The target is the ribonuclease P protein component from Eubacteriales.

Target sequence: MRYRPLHHNNEFGRVYAKGKSYVDPALVLYVLKTRSKRTRVGLTATKKIGHAVQRNRARRVMKAAIDEHLDYNIGGYDLVFVARAQTPRLKSWQVSRAVARLFHKAGLPDKALAPDAPPPATRPPEGWAEGK

Starting binder: NSSGEDEENRLDPKSIRQFMKNARKLIKELIAAIEAGDKEFAKDTASIIRHHTRLFLQLLMKQLAQ

Predicted complex (target, then binder):
């Protein structure tokens, strides 16, 4: 993962409190601009999504979509992606489209729109961080 | 390892206003879900509001106790 994961509850809480939200039926995005040169990403799911397997699927499909759209060189952001109840039931392309819509709303660069954009990754890297 | 970052984590009136703007977006979505009879989406949206409000208040209360 080229961007650093968010790990601690205080990091998530800060983003929820100070960041700007963008809503979509598939997921919610919080964006907090920071002074760091690196972007950090958190993935989280409420307990309402379901059991651990469903929450893990939601994180996996979101991670794949984020890897498709997030430019590794973008810096100065803490991003939190919040899964919704339907997220673990969505296809990867549906979540990818939702991430694209959210990036557009947030004014974030979308690397999938670059002229030489590579095809989507087929498998997320091992060791993705668990959201809190 | 939390030294210099304490100032960036502090909530001020600007942060409170931003939290309220964020909550307003979710509340508008909740209202629309209720009007549409979409119970699953309404429950989901309400859960997000509850969780993020709880975390916001935890941060604020901790700060006020200092």
């Amino acid at each position: 993962m080229r961007y650093r994961p968010l790990h601690h509850n205080n990091e998530f809480g800060r983003v929820y409190a100070k960041g700007k939200s963008y809503v979509d039926p598939a997921l919610v995005l919080y964006v907090l601009k920071t002074r760091s040169k690196r972007t950090r990403v958190g993935l989280t799911a409420t307990k309402k999504i379901g059991h651990a397997v469903q929450r893990n699927r939601a994180r996996r499909v979101m991670k794949a979509a984020i890897d498709e759209h997030l430019d590794y060189n973008i810096g100065g952001y803490d991003l939190v992606f919040v899964a919704r109840a339907q997220t673990p039931r969505l296809k990867s392309w549906q979540v990818s489209r939702a991430v694209a819509r959210l990036f557009h709303k947030a004014g974030l660069p979308d690397k999938a729109l670059a002229p030489d954009a590579p095809p989507p990754a087929t498998r997320p890297p091992e060791g993705w961080a668990e959201g809190k | 390892n939390s030294s210099g970052e304490d100032e960036e984590n502090r909530l001020d009136p600007k942060s409170i206003r931003q939290f309220m703007k964020n909550a307003r977006k979710l509340i508008k979505e909740l209202i629309a879900a209720i009007e549409a009879g979409d119970k699953e989406f309404a429950k989901d949206t309400a859960s997000i509001i509850r969780h993020h409000t709880r975390l916001f208040l935890q941060l604020l209360m901790k700060q006020l106790a200092q």

Every structure here, and every gain, loss or tie in binding, is computed rather than measured.

The first variant combines p.Leu11Met, p.Phe41Tyr and p.Asp44Tyr, and is far less likely to bind, by the model. In the starting binder, our baseline, Leu11 rests against target Lys18 and Phe41 against target Pro25 and Arg84. Binder Asp44 forms a salt bridge with that arginine and a hydrogen bond to the backbone of target Ala85. The variant has no reliable placement on the target, and this result alone cannot single out a cause.

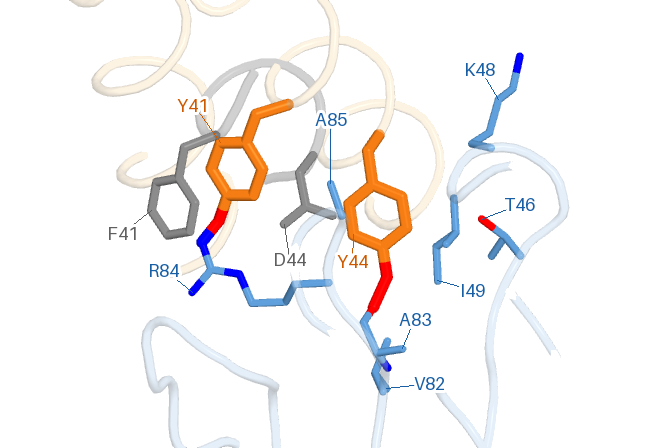
The binder's p.Asp44Tyr and p.Phe41Tyr near target Lys48, Arg84 and Ala85, with old side chains gray, new ones orange and target residues blue. These views use one predicted model apiece and draw its polar contacts as dashes; the discussion ignores those that don't recur across predictions.

With p.Leu26Met, in the binder's second helix, predicted binding is unchanged. Leucine touches target Val23, and the longer methionine also reaches Val28. Meanwhile binder Ile48 loses contact with target Val82, so one hydrophobic contact may simply replace another. The baseline stays.

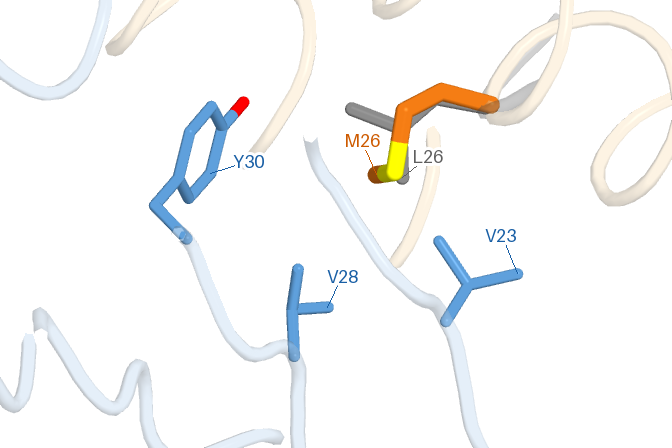
The p.Leu26Met site beside target Val23, Val28 and Tyr30.

Shortening a binder loop residue with p.Leu11Val makes no real difference to predicted binding. Valine gives up the leucine's contact with target Lys18 and finds no lasting replacement, which suggests that this contact contributes little.

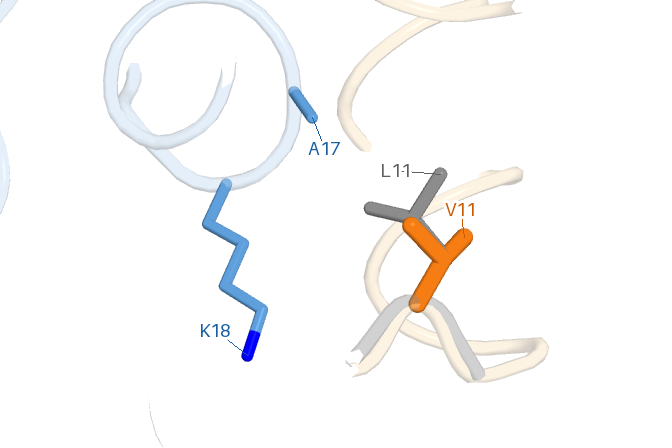
The p.Leu11Val site with target Ala17 and Lys18.

In the third helix, p.Asp44Ser is expected to bind about as well as the baseline. Serine loses the salt bridge to target Arg84 but still touches target Ala85 and hydrogen-bonds to its backbone. The negative charge therefore looks dispensable when a small polar side chain keeps that bond. Asp44 is retained.

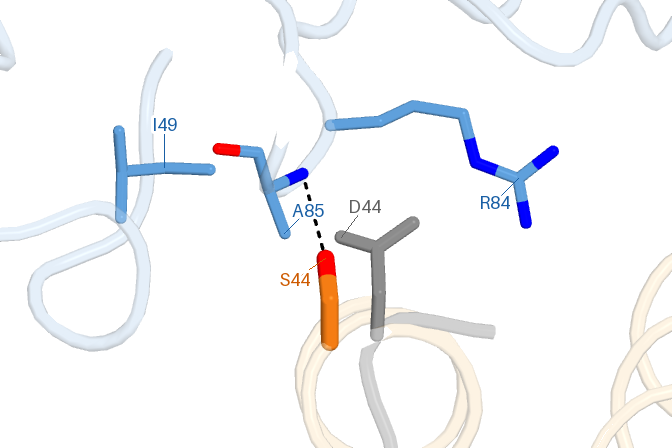
Target Ile49, Arg84 and Ala85 around p.Asp44Ser.

At the same position, p.Asp44Tyr alone is predicted to bind much more weakly. The model cannot settle on a binding mode, so there are no new contacts to read. Since serine is tolerated, the likely problem is fitting an aromatic ring where aspartate lay against target Arg84 and Ala85. This substitution would be enough to account for the first variant's result.

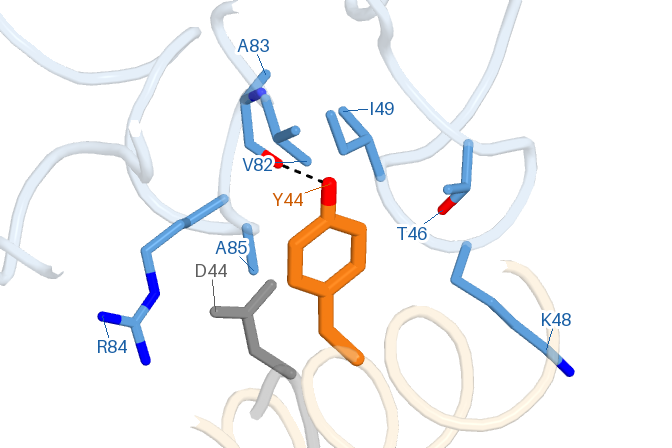
The p.Asp44Tyr site among target Thr46, Lys48, Val82, Arg84 and Ala85.

One helical turn along, p.Ile48His reduces predicted binding. Isoleucine lies against target Val82 and Arg84. Histidine keeps Val82, leaves Arg84, reaches target Val28 and hydrogen-bonds to target Tyr30, while binder His52 loses its own bond to that tyrosine. The new bond is thus only an exchange, and a polar ring probably suits this greasy patch less well than isoleucine.

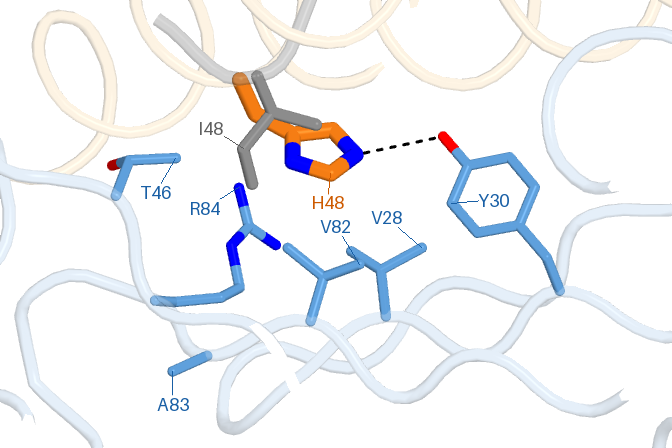
The p.Ile48His site with target Val28, Tyr30, Val82 and Arg84.

The variant carrying p.Ser15Asp, in the second helix, is expected to be a stronger binder. Serine already touches target Lys18, and aspartate keeps that contact while adding a salt bridge. The charge pairing plausibly outweighs the loss of a backbone hydrogen bond between binder Glu8 and the same lysine. This variant becomes the baseline, and Asp15 is carried forward.

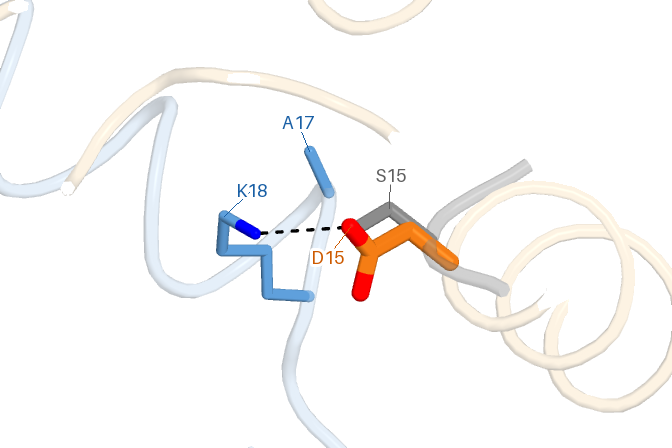
Target Ala17 and Lys18 next to p.Ser15Asp.

Together, p.Gln18Thr, p.Glu40Trp and p.Arg50Glu make the design less likely to bind, by the model. Binder Gln18 lay against target Lys20, which the shorter threonine only grazes. Tryptophan at 40 trades a salt bridge with target Arg89 for contact with Ala85, Gln86 and Arg89. Glutamate at 50 pairs with target Lys48, where arginine had no stable partner. The gains apparently fail to cover the losses, though the effects cannot be separated, and all three substitutions are dropped.

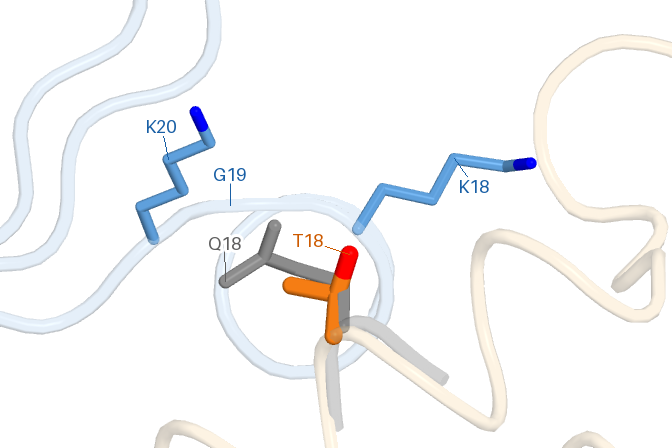
The binder's p.Gln18Thr beside target Lys18, Gly19 and Lys20.

Predicted binding holds level with p.Phe41Arg. The phenylalanine ring sat against target Pro25 and Arg84, whereas the new arginine just brushes Arg84. Neither losing the ring nor adding a positive charge seems to matter much here, and the baseline keeps Phe41.

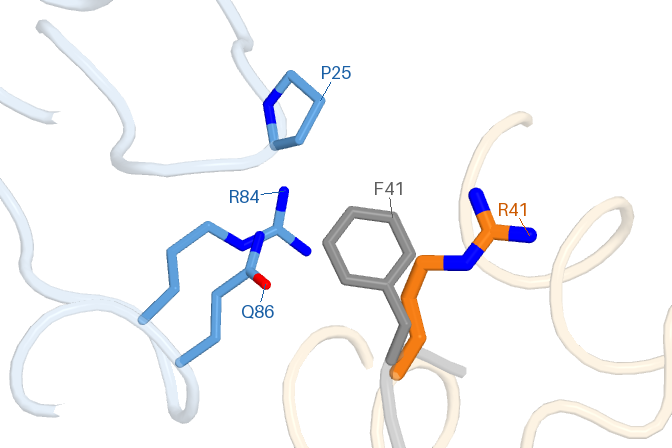
The p.Phe41Arg site with target Pro25, Arg84 and Gln86.

A variant with p.Leu11Pro, p.Leu26Asn and p.Phe41Tyr is predicted to bind more weakly. Proline loses the contact with target Lys18, and the binder's neighbouring Arg10 loses its backbone hydrogen bond to that residue. Asparagine only skims target Val23, which leucine covered. Tyrosine preserves the ring's contacts and adds a hydrogen bond to target Arg84, but binder Glu29 no longer pairs with that arginine. A stiffened loop or a polar group facing valine could each be responsible. The baseline stands.

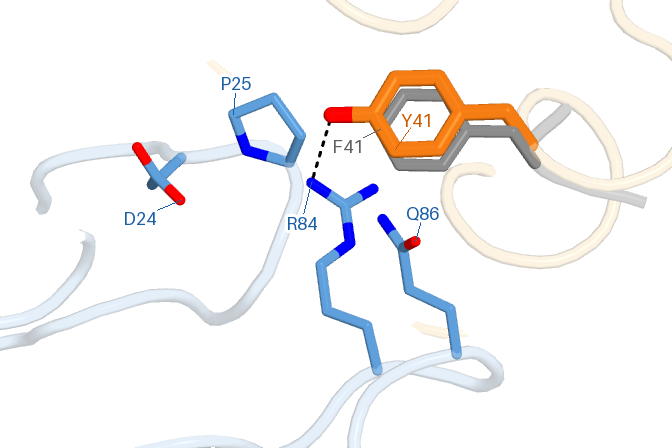
Target Asp24, Pro25, Arg84 and Gln86 around p.Phe41Tyr.

With p.Asp44Trp, predicted binding is sharply reduced. Tryptophan lies across target Val82, Ala83 and Arg84 and hydrogen-bonds to the Ala83 backbone, replacing the aspartate's salt bridge and its bond to Ala85. Nearby, binder Thr45 loses its hydrogen bond to target Arg84, and binder Phe41 parts from target Pro25. Alongside the serine and tyrosine results, this suggests that bulk at position 44 disturbs the surrounding fit.

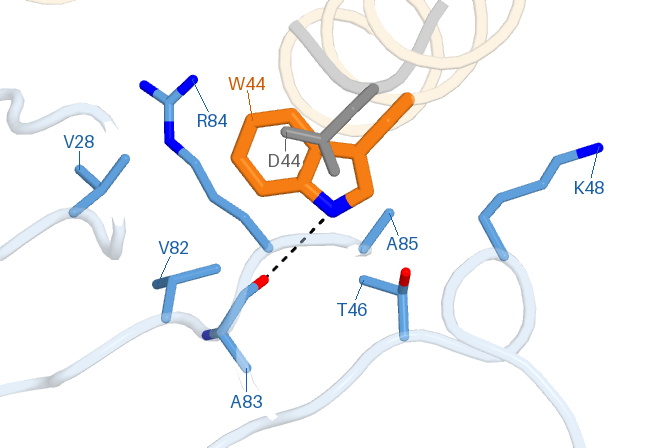
The p.Asp44Trp site near target Val82, Ala83, Arg84 and Ala85.

In the first helix, p.Glu8His leaves the design about as likely to bind as before, by the model. The baseline's Glu8 forms a salt bridge with target Arg14, while histidine makes only glancing contact with target Lys18. That bridge appears expendable, but the substitution offers no advantage and is not kept.

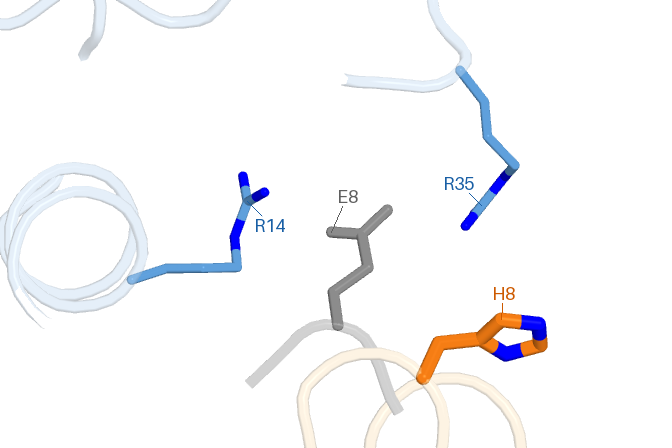
The p.Glu8His site with target Arg14 and Arg35.

Nearby, p.Glu5Gln also has no clear effect on predicted binding. Glutamate hydrogen-bonds to target Asn10, and its neutral counterpart sits at the very edge of contact with target Asn10 and Arg14. This end of the binder seems to bear little load, and Glu5 stays.

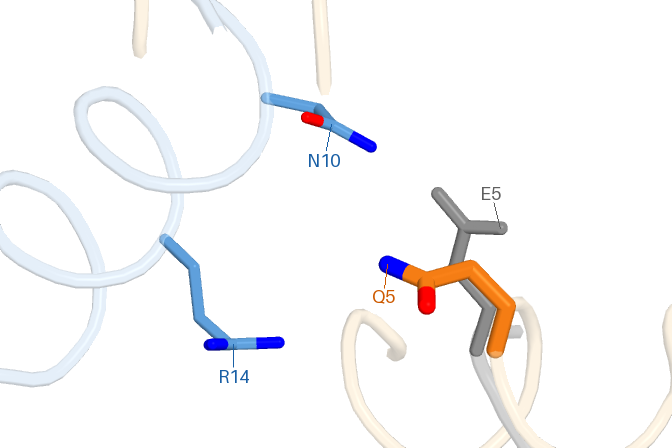
Target Asn10 and Arg14 beside p.Glu5Gln.

Combining p.Glu5Gln with p.Gln18Tyr and p.Phe19Trp gives what is expected to be a far weaker binder. No dependable complex emerges. In the baseline, binder Gln18 meets target Lys20 and binder Phe19 lightly contacts target Tyr16 and Ala17. Because p.Glu5Gln alone is neutral, suspicion falls on the two enlarged side chains, either or both of which may crowd this stretch of the target.

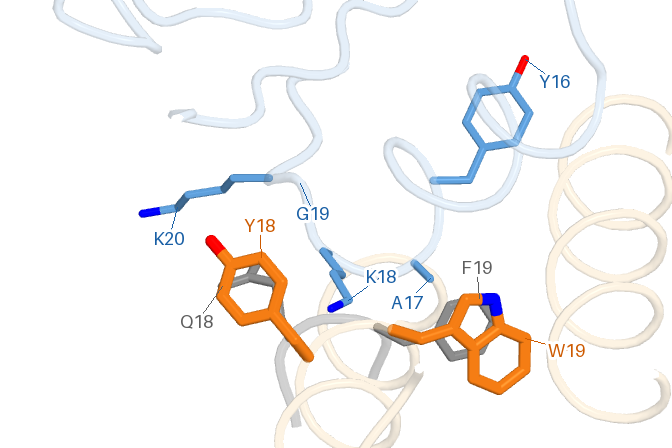
The binder's p.Gln18Tyr and p.Phe19Trp alongside target Tyr16 through Lys20.

Three substitutions in the third helix, p.Phe41Arg, p.Ser47Ala and p.His52Val, improve predicted binding. Arginine gives up the phenylalanine's contacts, and alanine touches target Lys48 as serine did. Valine stays against target Tyr16 and Tyr30 but loses the histidine's hydrogen bond to Tyr30 and its contact with target Val82. Next door, binder His51 now rests against target Tyr16 and hydrogen-bonds to it.

Since p.Phe41Arg alone is neutral, the other two are the likelier source of the gain, though neither is isolated. A compact valine may let the helix settle against the tyrosines, and alanine favors helical structure more than serine does. All three enter the new baseline.

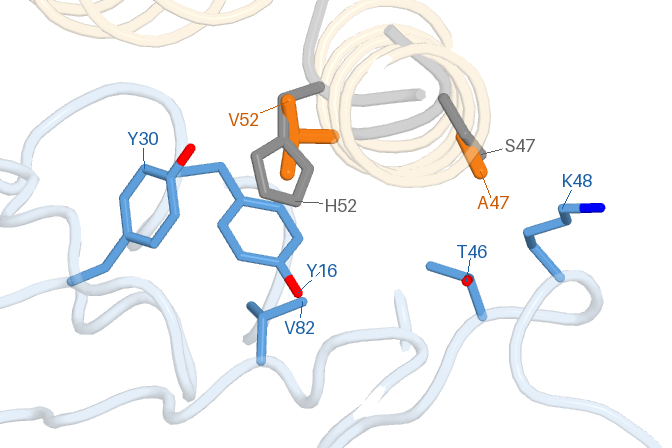
The p.His52Val and p.Ser47Ala sites with target Tyr16, Tyr30, Lys48 and Val82.

The combination of p.Leu11Phe, p.Asn22Met and p.Asp44Gln is predicted to bind far more weakly, and the binder moves to a different site. In the baseline, binder Asn22 hydrogen-bonds to the backbone of target Tyr16, Gly19 and Ser21, a network that methionine's side chain cannot reproduce. Methionine instead lands by target Trp93, Gln94 and Arg97. Glutamine meets target His104, far from the aspartate's old partners, and phenylalanine loses the leucine's contacts with target Ala17 and Lys18. Losing the asparagine's network is a plausible cause, but the longer residue at 44 or the ring at 11 may contribute. None is kept.

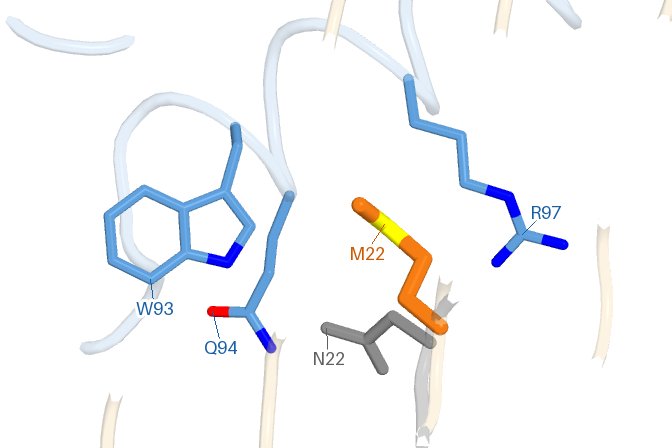
The p.Asn22Met site near target Trp93, Gln94 and Arg97, with the old binder laid onto the new pose.

The best design overall carries p.Ser15Asp, p.Phe41Arg, p.Ser47Ala and p.His52Val. It has a confidently modelled interface and is expected to be a much stronger binder than the starting sequence.

Final binder: NSSGEDEENRLDPKDIRQFMKNARKLIKELIAAIEAGDKERAKDTAAIIRHVTRLFLQLLMKQLAQ

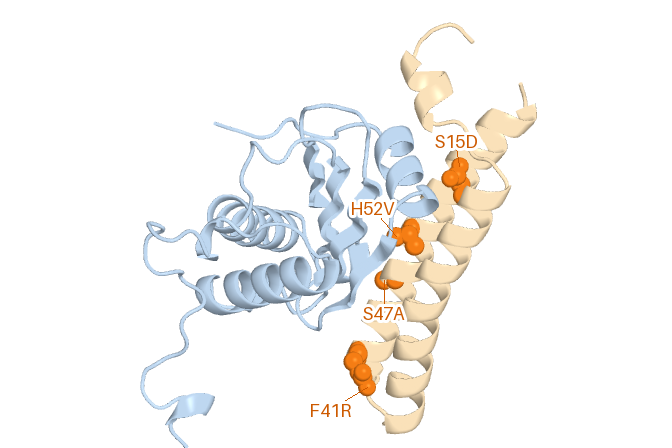
The whole final complex, with the target pale blue, the binder pale orange and side chains that differ from the start as orange spheres.

The predictions favor a binder that meets this target's basic residues with well-placed polar groups and its hydrophobic patch with compact nonpolar ones. In the second helix, that means aspartate at binder position 15 to pair with target Lys18, the clearest gain from a single substitution. It probably also means asparagine at 22 to bond with the backbone around target Ser21.

In the third helix, binder position 44 does best with a small hydrogen-bonding residue, aspartate or serine, facing target Ala85. Position 48 prefers isoleucine to histidine against target Val82. Valine at 52 beside target Tyr16 and Tyr30 and alanine at 47 beside target Lys48 are favored as part of a set.

Binder positions 5, 8, 11, 26 and 41 each tolerate the single substitution tried there. The predictions argue most strongly against large aromatics at 44, and more tentatively against enlarging 18 and 19 together or replacing Asn22. An added contact is no guarantee of tighter predicted binding, especially when it displaces those its neighbours already make.